Engineer: The target is a Nudix hydrolase domain-containing protein from Candidatus Magasanikbacteria, and the binder is a nanobody. Both are numbered sequentially along the chains shown, so antibody numbering schemes don't apply.
Target: MRKIARAIIIRDNKLLVLKRVKNNETYWVFPGGGVEEGENDREALEREMTEETGFEVKAGEHFANYHFLVSYMDADEDFYLAEITGGIEGAGHGPEYEHVNEYEGTHEVDWIELSKLEEADLRPEEVKNKLIDFLEK
Starting binder: QVQLQESGGGLVQAGGSLRLSCKASGIDVSKAKMTWYRQAPGKERELVALIFLPSFRRTVDSVKGRFTISRDNVQNTVYLEMNNLKPEDTAVYYCNAKKPDEDGGYWGQGTQVTVSS

Predicted complex (target, then binder):
Amino acid sequence: MRKIARAIIIRDNKLLVLKRVKNNETYWVFPGGGVEEGENDREALEREMTEETGFEVKAGEHFANYHFLVSYMDADEDFYLAEITGGIEGAGHGPEYEHVNEYEGTHEVDWIELSKLEEADLRPEEVKNKLIDFLEK
Amino acid sequence: QVQLQESGGGLVQAGGSLRLSCKASGIDVSKAKMTWYRQAPGKERELVALIFLPSFRRTVDSVKGRFTISRDNVQNTVYLEMNNLKPEDTAVYYCNAKKPDEDGGYWGQGTQVTVSS
């Protein structure tokens, strides 16, 4: 089972996301990535944010868990609220940030207005819906 | 134990102002969703304003421009500044705290606001 840590970052009434274009499909995901040996979820999240987005972030409270299970993959994703503390948007240098690998499609930092979250193809949808409910109730 | 204590309610003439306070203990207001609700006689409890994270605030349209939610993390207290009060703002005002990873929340006892014409 793979462990993944993801960030929920809200600024100026917008959610920080990664836009993916793969197989003629456009969708959004929460930024983050796999937890490596010797680090905890929050450390992984903070490292991945720098790599993917160029932002320095501080991880905060746990928000949700999402277990992804299909016939050949088993991943446990934990979502944390986080705050941007520094860095420069778009200064990331991780593998997904560079466009030299066409097998993975395009990958870029984006922001979704909170008022438009319901309409957006932000995955996983279960976590998106939990966030919308939390912000409205 | 989480406890929320509202204060600052009272009787005020229309056009007046009040500041409600919600002092929290057992929970960090900077890490929770803090919400003011109100309930008028014979009506259902309704959301008035909320504050979450450093930068997310929401206020319902009926009080927009008149009510402002704010937070003092050192005093662990949330405020509702109410200006240009109207008789229809008469209600019991409740503070609510909800942690991001919990299904339920915590409620204060409420404070009465009465706006006379």
What is this protein, and where does the nanobody sit?

Analyst: Nudix hydrolases are a widespread family, many of which cleave nucleoside diphosphate compounds. The structures here are models, and whether a change helps or hurts binding is also computed, with no measurement to confirm it.

The site joins strand residues to the end of the last helix. Target Ile10, Phe63, Leu81, Phe134 and Leu135 offer nonpolar surface, with Leu114 nearby on a loop. Around them lie charged residues: Glu61, Glu83, Glu136 and Lys137. In the starting model, binder Phe52, Leu53, Phe56 and Pro100 cover the nonpolar part, Lys31 pairs with Glu61, and the side chains of Lys33 and Arg58 hydrogen-bond to backbone at the helix end.

Engineer: Take L50N first. What does Leu50 do?

Analyst: It sits in CDR2 and makes only marginal contact with target Leu135. The change is predicted to be very damaging, so the start remains the best design so far. Asn50 makes the same marginal contact, so the interface doesn't explain the drop. Perhaps a polar amide is a poor substitute for a nonpolar side chain here.

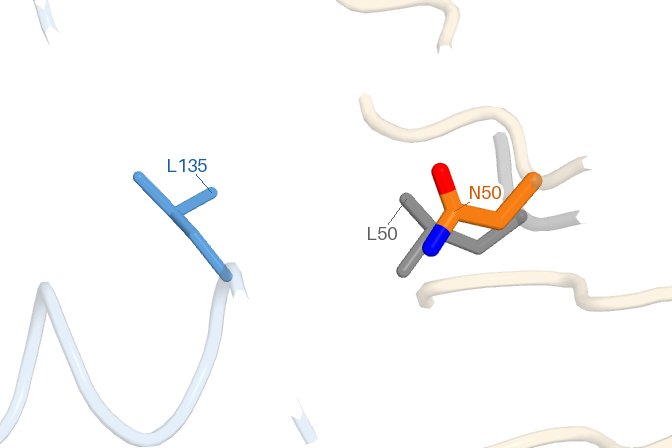
Close-up of L50N beside target Leu135, with the old side chain gray, the new one orange and the target blue. In every panel, a dashed line is a polar contact in that particular model; the text counts only contacts that most of the models share.

Engineer: The next mutant combines S30R, K31W, P54G and D101T. What is there beforehand?

Analyst: Ser30 has no steady contact. Lys31 forms a salt bridge with target Glu61, Pro54 touches Glu83, and Asp101 hydrogen-bonds to His62. Computed binding goes up, and all four changes are carried forward. Trp31 now spreads across target Lys58 to Glu61 and Leu81 to Glu83. Arg30 lies against Lys58 and Glu83, although Lys58 has the same charge. Gly54 loses its contact, and Thr101 keeps only a slight one with His62. Tryptophan's broad aromatic surface may outweigh the lost salt bridge, but the four changes can't be separated.

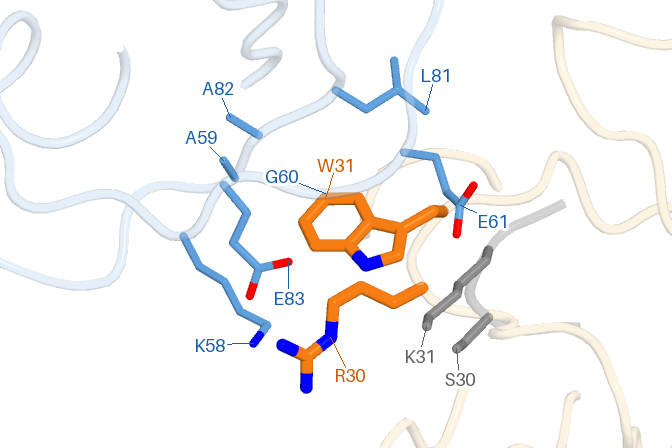
Close-up of K31W and S30R with target Lys58, Ala59, Gly60, Glu61, Leu81, Ala82 and Glu83.

Engineer: Now R30K, W31D, F52L and T101F together. Which contacts are at stake?

Analyst: Those of Arg30 and Trp31 just described, the slight touch of Thr101, and those of Phe52, which lies against target Ile10, Leu81, Phe134 and Leu135. This mutant ranks far lower, and the best design so far stands. The model no longer places the binder with confidence, so no new contacts can be read. Losing the tryptophan's aromatic surface may contribute, but the group hides each change's share.

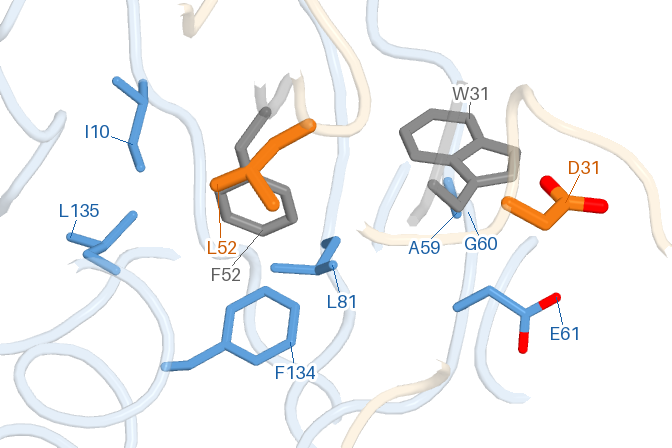
Close-up of W31D and F52L with target Ile10, Ala59, Gly60, Glu61, Leu81, Phe134 and Leu135.

Engineer: What about K98Q alone?

Analyst: Lys98, in CDR3, rests on target Phe134 and has Lys137, a like charge, close by. The change is tolerated by the calculation: predicted binding is about level, and Lys98 is kept. Gln98 still rests on Phe134. That shared contact may matter more than the positive charge.

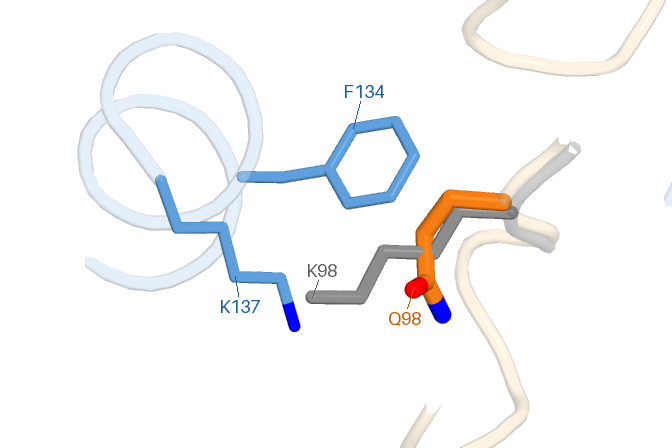
Close-up of K98Q with target Phe134 and Lys137.

Engineer: And F52G, also alone?

Analyst: Phe52 fills the nonpolar area between target Ile10, Leu81, Phe134 and Leu135. Its loss is strongly disfavored by the calculation, so Phe52 stays. Gly52 has no steady contact, and the whole pose shifts: Leu53 moves onto Phe134 and Leu135, Trp31 leaves Lys58, and Ser55 loses a hydrogen bond to the backbone of Ile10. Glycine has no side chain to cover the nonpolar surface, which probably explains much of the fall.

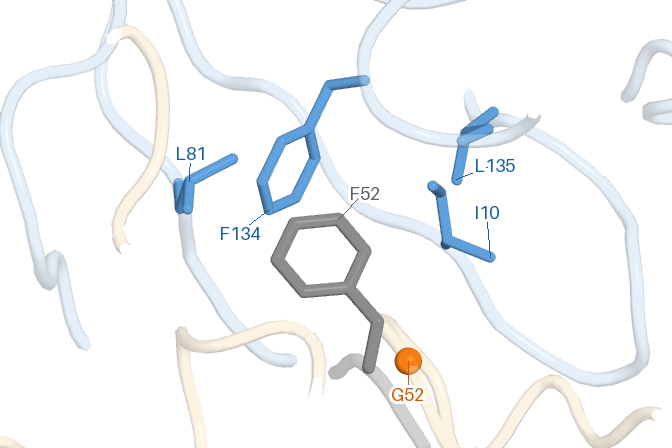
Close-up of F52G with target Ile10, Leu81, Phe134 and Leu135.

Engineer: Next come W31Q, S55H, F56M and P100I in one mutant.

Analyst: Trp31 has its broad contact on the strands, and Ser55 its hydrogen bond to the backbone of Ile10. Phe56 touches target Leu114 and Leu135, while Pro100 touches Phe63 and Phe134. Computed binding goes down steeply, and none of the four is kept. The binder's placement becomes uncertain, so the new contacts are unknown. Glutamine, like aspartate earlier, lacks tryptophan's aromatic surface, which may be part of the cause.

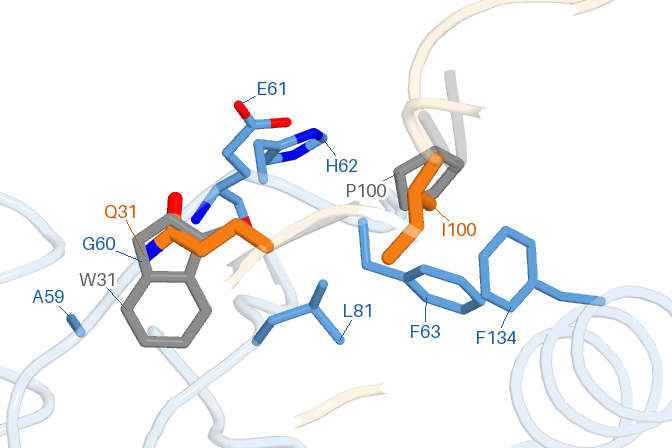
Close-up of W31Q and P100I with target Ala59, Gly60, Glu61, His62, Phe63, Leu81 and Phe134.

Engineer: Then L50F, F56L, R58Y and P100M. What does Arg58 add to the picture?

Analyst: Its side chain hydrogen-bonds to the backbone of target Leu135. Leu50 grazes that same residue, and Phe56 and Pro100 have the contacts I just gave. The mutant is expected to hurt binding, clearly but less drastically than the last one, and is set aside. Met100 gains Lys130, and the neighboring Lys99 forms a salt bridge with Glu61. Against that, Tyr58 has no steady contact, and Leu56 trades Leu135 for Ile10 and Asn13. Loss of the aromatic ring at 56 may contribute, though nothing isolates it.

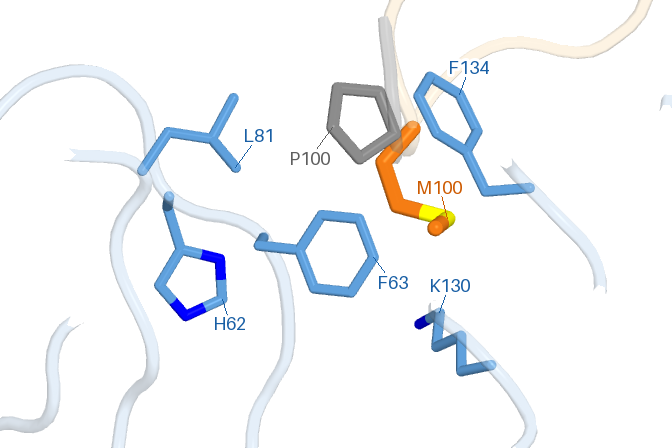
Close-up of P100M with target His62, Phe63, Leu81, Lys130 and Phe134.

Engineer: How about L53R, F56I, R58Y and T101V?

Analyst: Leu53 lies on target Ile10 and Leu81. Phe56 covers Leu114 and Leu135, Arg58 holds the backbone of Leu135, and Thr101 just reaches His62. The group is predicted to be severely damaging, and the best design so far is unchanged. No reliable placement comes out of the model. An arginine in place of Leu53 would bring charge to a nonpolar spot, one plausible factor among four changes.

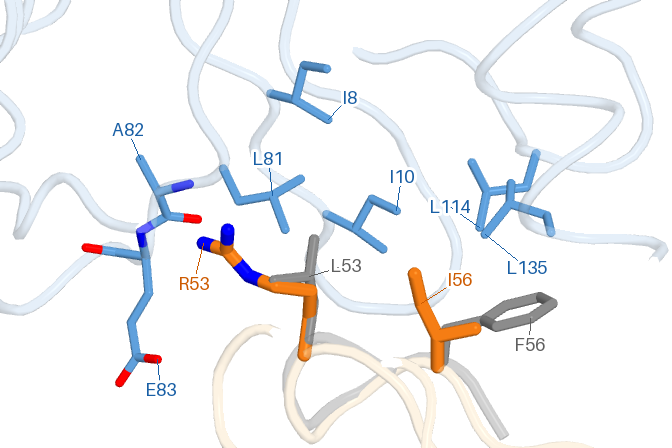
Close-up of L53R and F56I, laid onto the earlier design's pose, with target Ile8, Ile10, Leu81, Ala82, Glu83, Leu114 and Leu135.

Engineer: And L50E, L53T, F56K and K98M?

Analyst: The starting contacts are familiar: Leu50 slightly on target Leu135, Leu53 on Ile10 and Leu81, Phe56 on Leu114 and Leu135, Lys98 on Phe134. The calculation ranks this mutant far lower, and it is dropped. Again the binder has no dependable position. Three of the changes replace nonpolar side chains with polar or charged ones, which may suit this greasy area poorly.

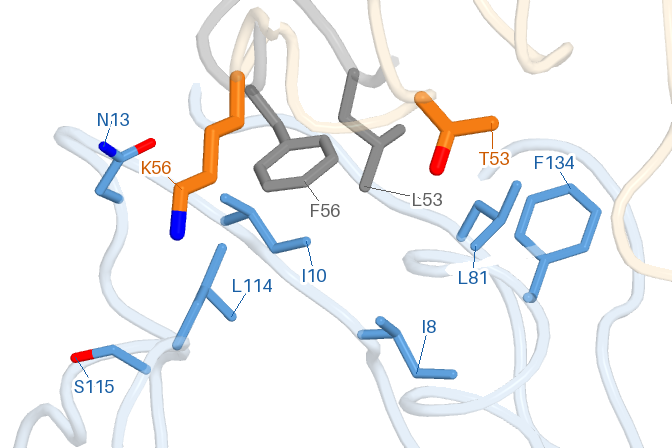
Close-up of L53T and F56K, laid onto the earlier design's pose, with target Ile8, Ile10, Asn13, Leu81, Leu114, Ser115 and Phe134.

Engineer: Now D28E, F56Y, K99R and D103E.

Analyst: Asp28 and Asp103 have no steady contact, and Lys99 only brushes target Glu61 and Phe134. Phe56 is the one with a substantial footprint. This group is predicted to be advantageous, and all four changes are carried forward. Tyr56 keeps the contacts with Leu114 and Leu135, and Arg99 behaves like Lys99. Glu28 comes near Glu61, a like charge, while Glu103 touches nothing steadily. Unchanged Leu53 gains Ile8 and Glu83, and that added contact may help, but no single change can be credited.

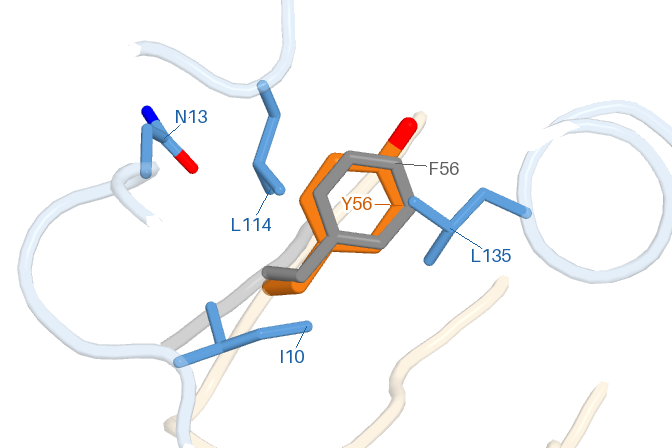
Close-up of F56Y with target Ile10, Asn13, Leu114 and Leu135.

Engineer: S55N, on its own?

Analyst: In the current model Ser55 has no steady target contact; its earlier hydrogen bond went with the last group. The change is expected to help, so Asn55 joins the best design so far. Yet Asn55 makes no steady contact either, and Arg30 loses its contact with target Lys58. The contacts leave this gain unexplained.

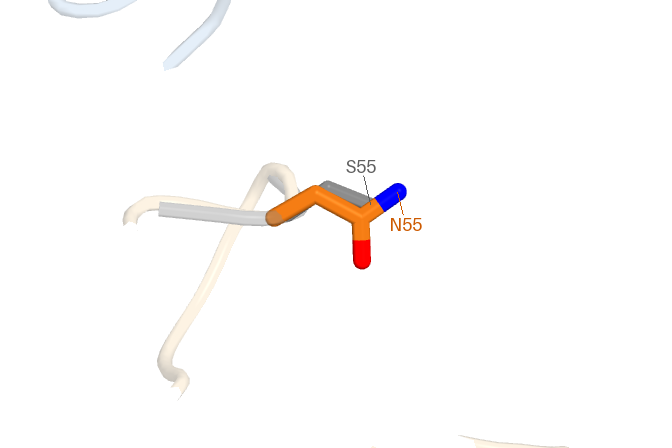
Close-up of S55N, where no target residue is close enough to be drawn.

Engineer: Next, F52Y, L53V, G54E and P100L.

Analyst: Phe52 still covers its four target residues, Leu53 lies on Ile8, Ile10 and Leu81, Gly54 brushes Ile10, and Pro100 meets Phe63 and Phe134. Predicted binding falls heavily, and the four are rejected. The model can't settle on a pose. Glu54 would put a charge beside nonpolar Ile10, a possible contributor that this group doesn't isolate.

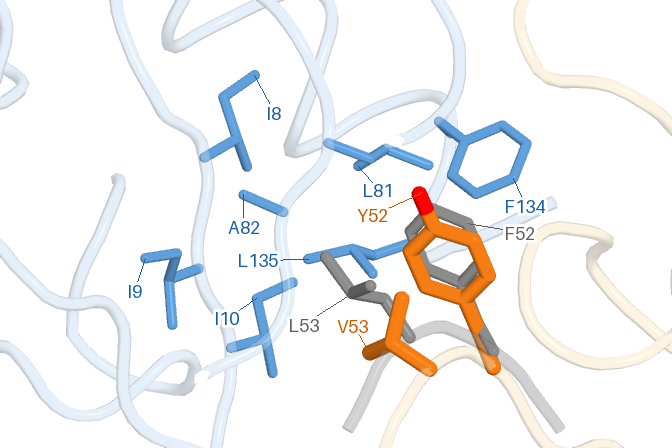
Close-up of F52Y and L53V with target Ile8, Ile9, Ile10, Leu81, Ala82, Phe134 and Leu135.

Engineer: And L53V again, now with G54A, Y56L and R58K?

Analyst: Leu53 and Gly54 are as before, and Tyr56 covers target Leu114 and Leu135. Arg58 now hydrogen-bonds to the backbone of both Leu135 and Glu136. The mutant is strongly disfavored, and the best design so far holds. This time the contacts are readable: Val53 loses Ile8, Leu56 swaps Leu135 for Asn13, Lys58 has no steady contact, and Ala54 matches Gly54. Valine's smaller nonpolar side chain may contribute, within a group of four.

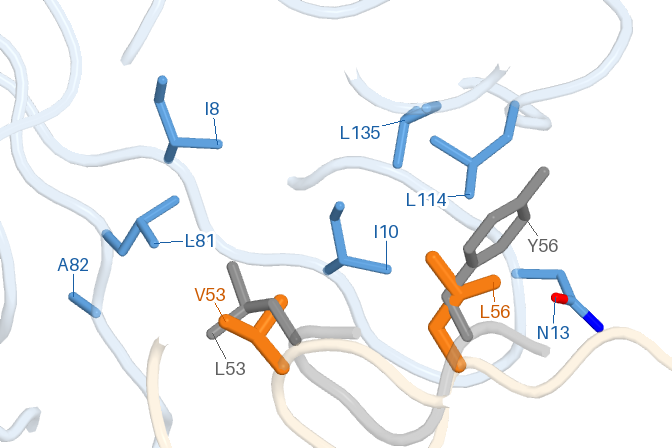
Close-up of L53V and Y56L with target Ile8, Ile10, Asn13, Leu81, Ala82, Leu114 and Leu135.

Engineer: What of L50I, F52V, R58I and P100A?

Analyst: Leu50 has no steady contact at this stage; Phe52, Arg58 and Pro100 have the ones already described. The group is tolerated, with computed binding about unchanged, and it isn't adopted. Val52 keeps target Phe134 and Leu135 but gives up Ile10 and Leu81. Ile58 makes only faint contacts, Ala100 retains both of proline's, and Ile50 reaches Lys137. Lys33 and Leu47 also gain contacts, which may offset the losses.

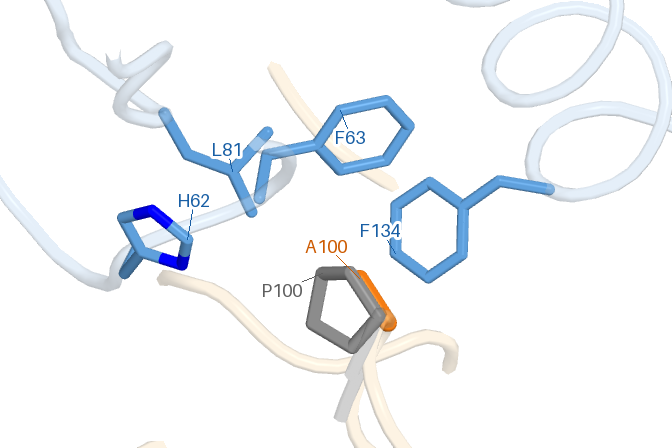
Close-up of P100A with target His62, Phe63, Leu81 and Phe134.

Engineer: Finally, E28D, R30E, K98N and T101S?

Analyst: Glu28 sits near target Glu61, Arg30 forms a salt bridge with Glu83, Lys98 rests on Phe134, and Thr101 touches His62 and Phe63. The calculation sees no real difference, so the previous design is retained. Glu30 pairs with Lys58 instead, Asn98 stays on Phe134, and Ser101 has a weaker hold on His62. With both charges nearby, position 30 may accept either sign.

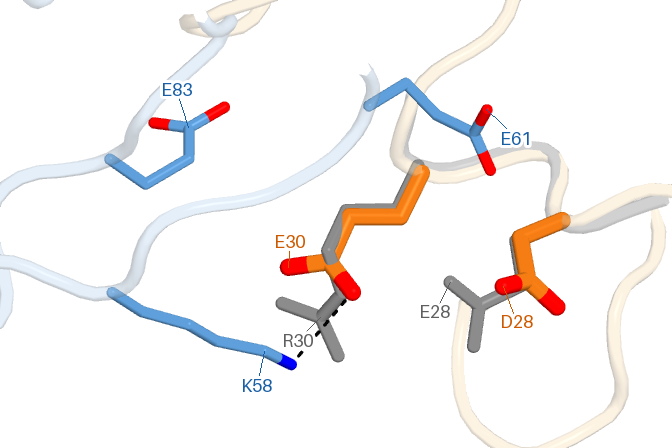
Close-up of R30E and E28D with target Lys58, Glu61 and Glu83.

Engineer: Which design comes out on top?

Analyst: The one carrying S55N on top of the two favored groups. It is predicted to bind far better than the start.
Final binder: QVQLQESGGGLVQAGGSLRLSCKASGIEVRWAKMTWYRQAPGKERELVALIFLGNYRRTVDSVKGRFTISRDNVQNTVYLEMNNLKPEDTAVYYCNAKRPTEEGGYWGQGTQVTVSS

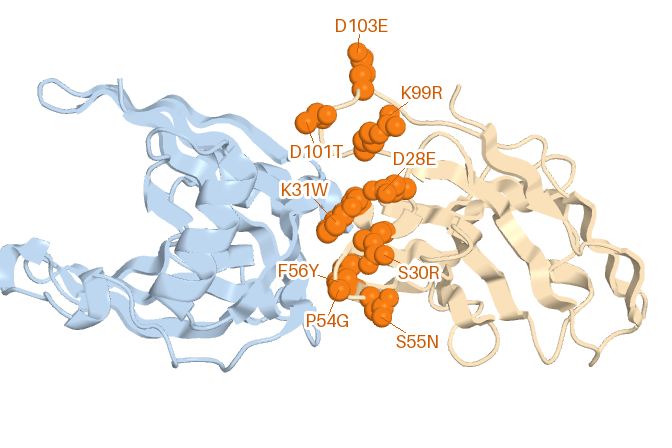
The whole final complex, with the target pale blue, the binder pale orange and side chains that differ from the start as orange spheres.

Engineer: So what does this target want from a binder?

Analyst: The predictions favor a nonpolar core with polar contacts at its edge. Position 52 needs a nonpolar side chain: glycine alone is very damaging, while valine holds level in a group. Leucine is the best supported choice at 53, since arginine, threonine and valine appear only in losing groups. At 56, an aromatic ring is favored over leucine, isoleucine, methionine or lysine, though always in mixed groups.

Tryptophan at 31 suits the strand surface, and both groups that remove it fall sharply. Position 50 should stay nonpolar: asparagine alone hurts, while isoleucine is tolerated in company. Proline at 100 can apparently give way to alanine, but larger replacements appear only in losing groups.

The edge is more forgiving. Position 98 accepts lysine, glutamine or, in a group, asparagine, all resting on Phe134. Position 30 can pair with Glu83 or Lys58. Lys33 holds the helix end throughout the readable models but is never varied, and Arg58's hydrogen bonds look useful rather than essential. Asparagine at 55 is favored for reasons the contacts don't show.

What to avoid, then, is emptying position 52 or putting polar or charged groups into the nonpolar core.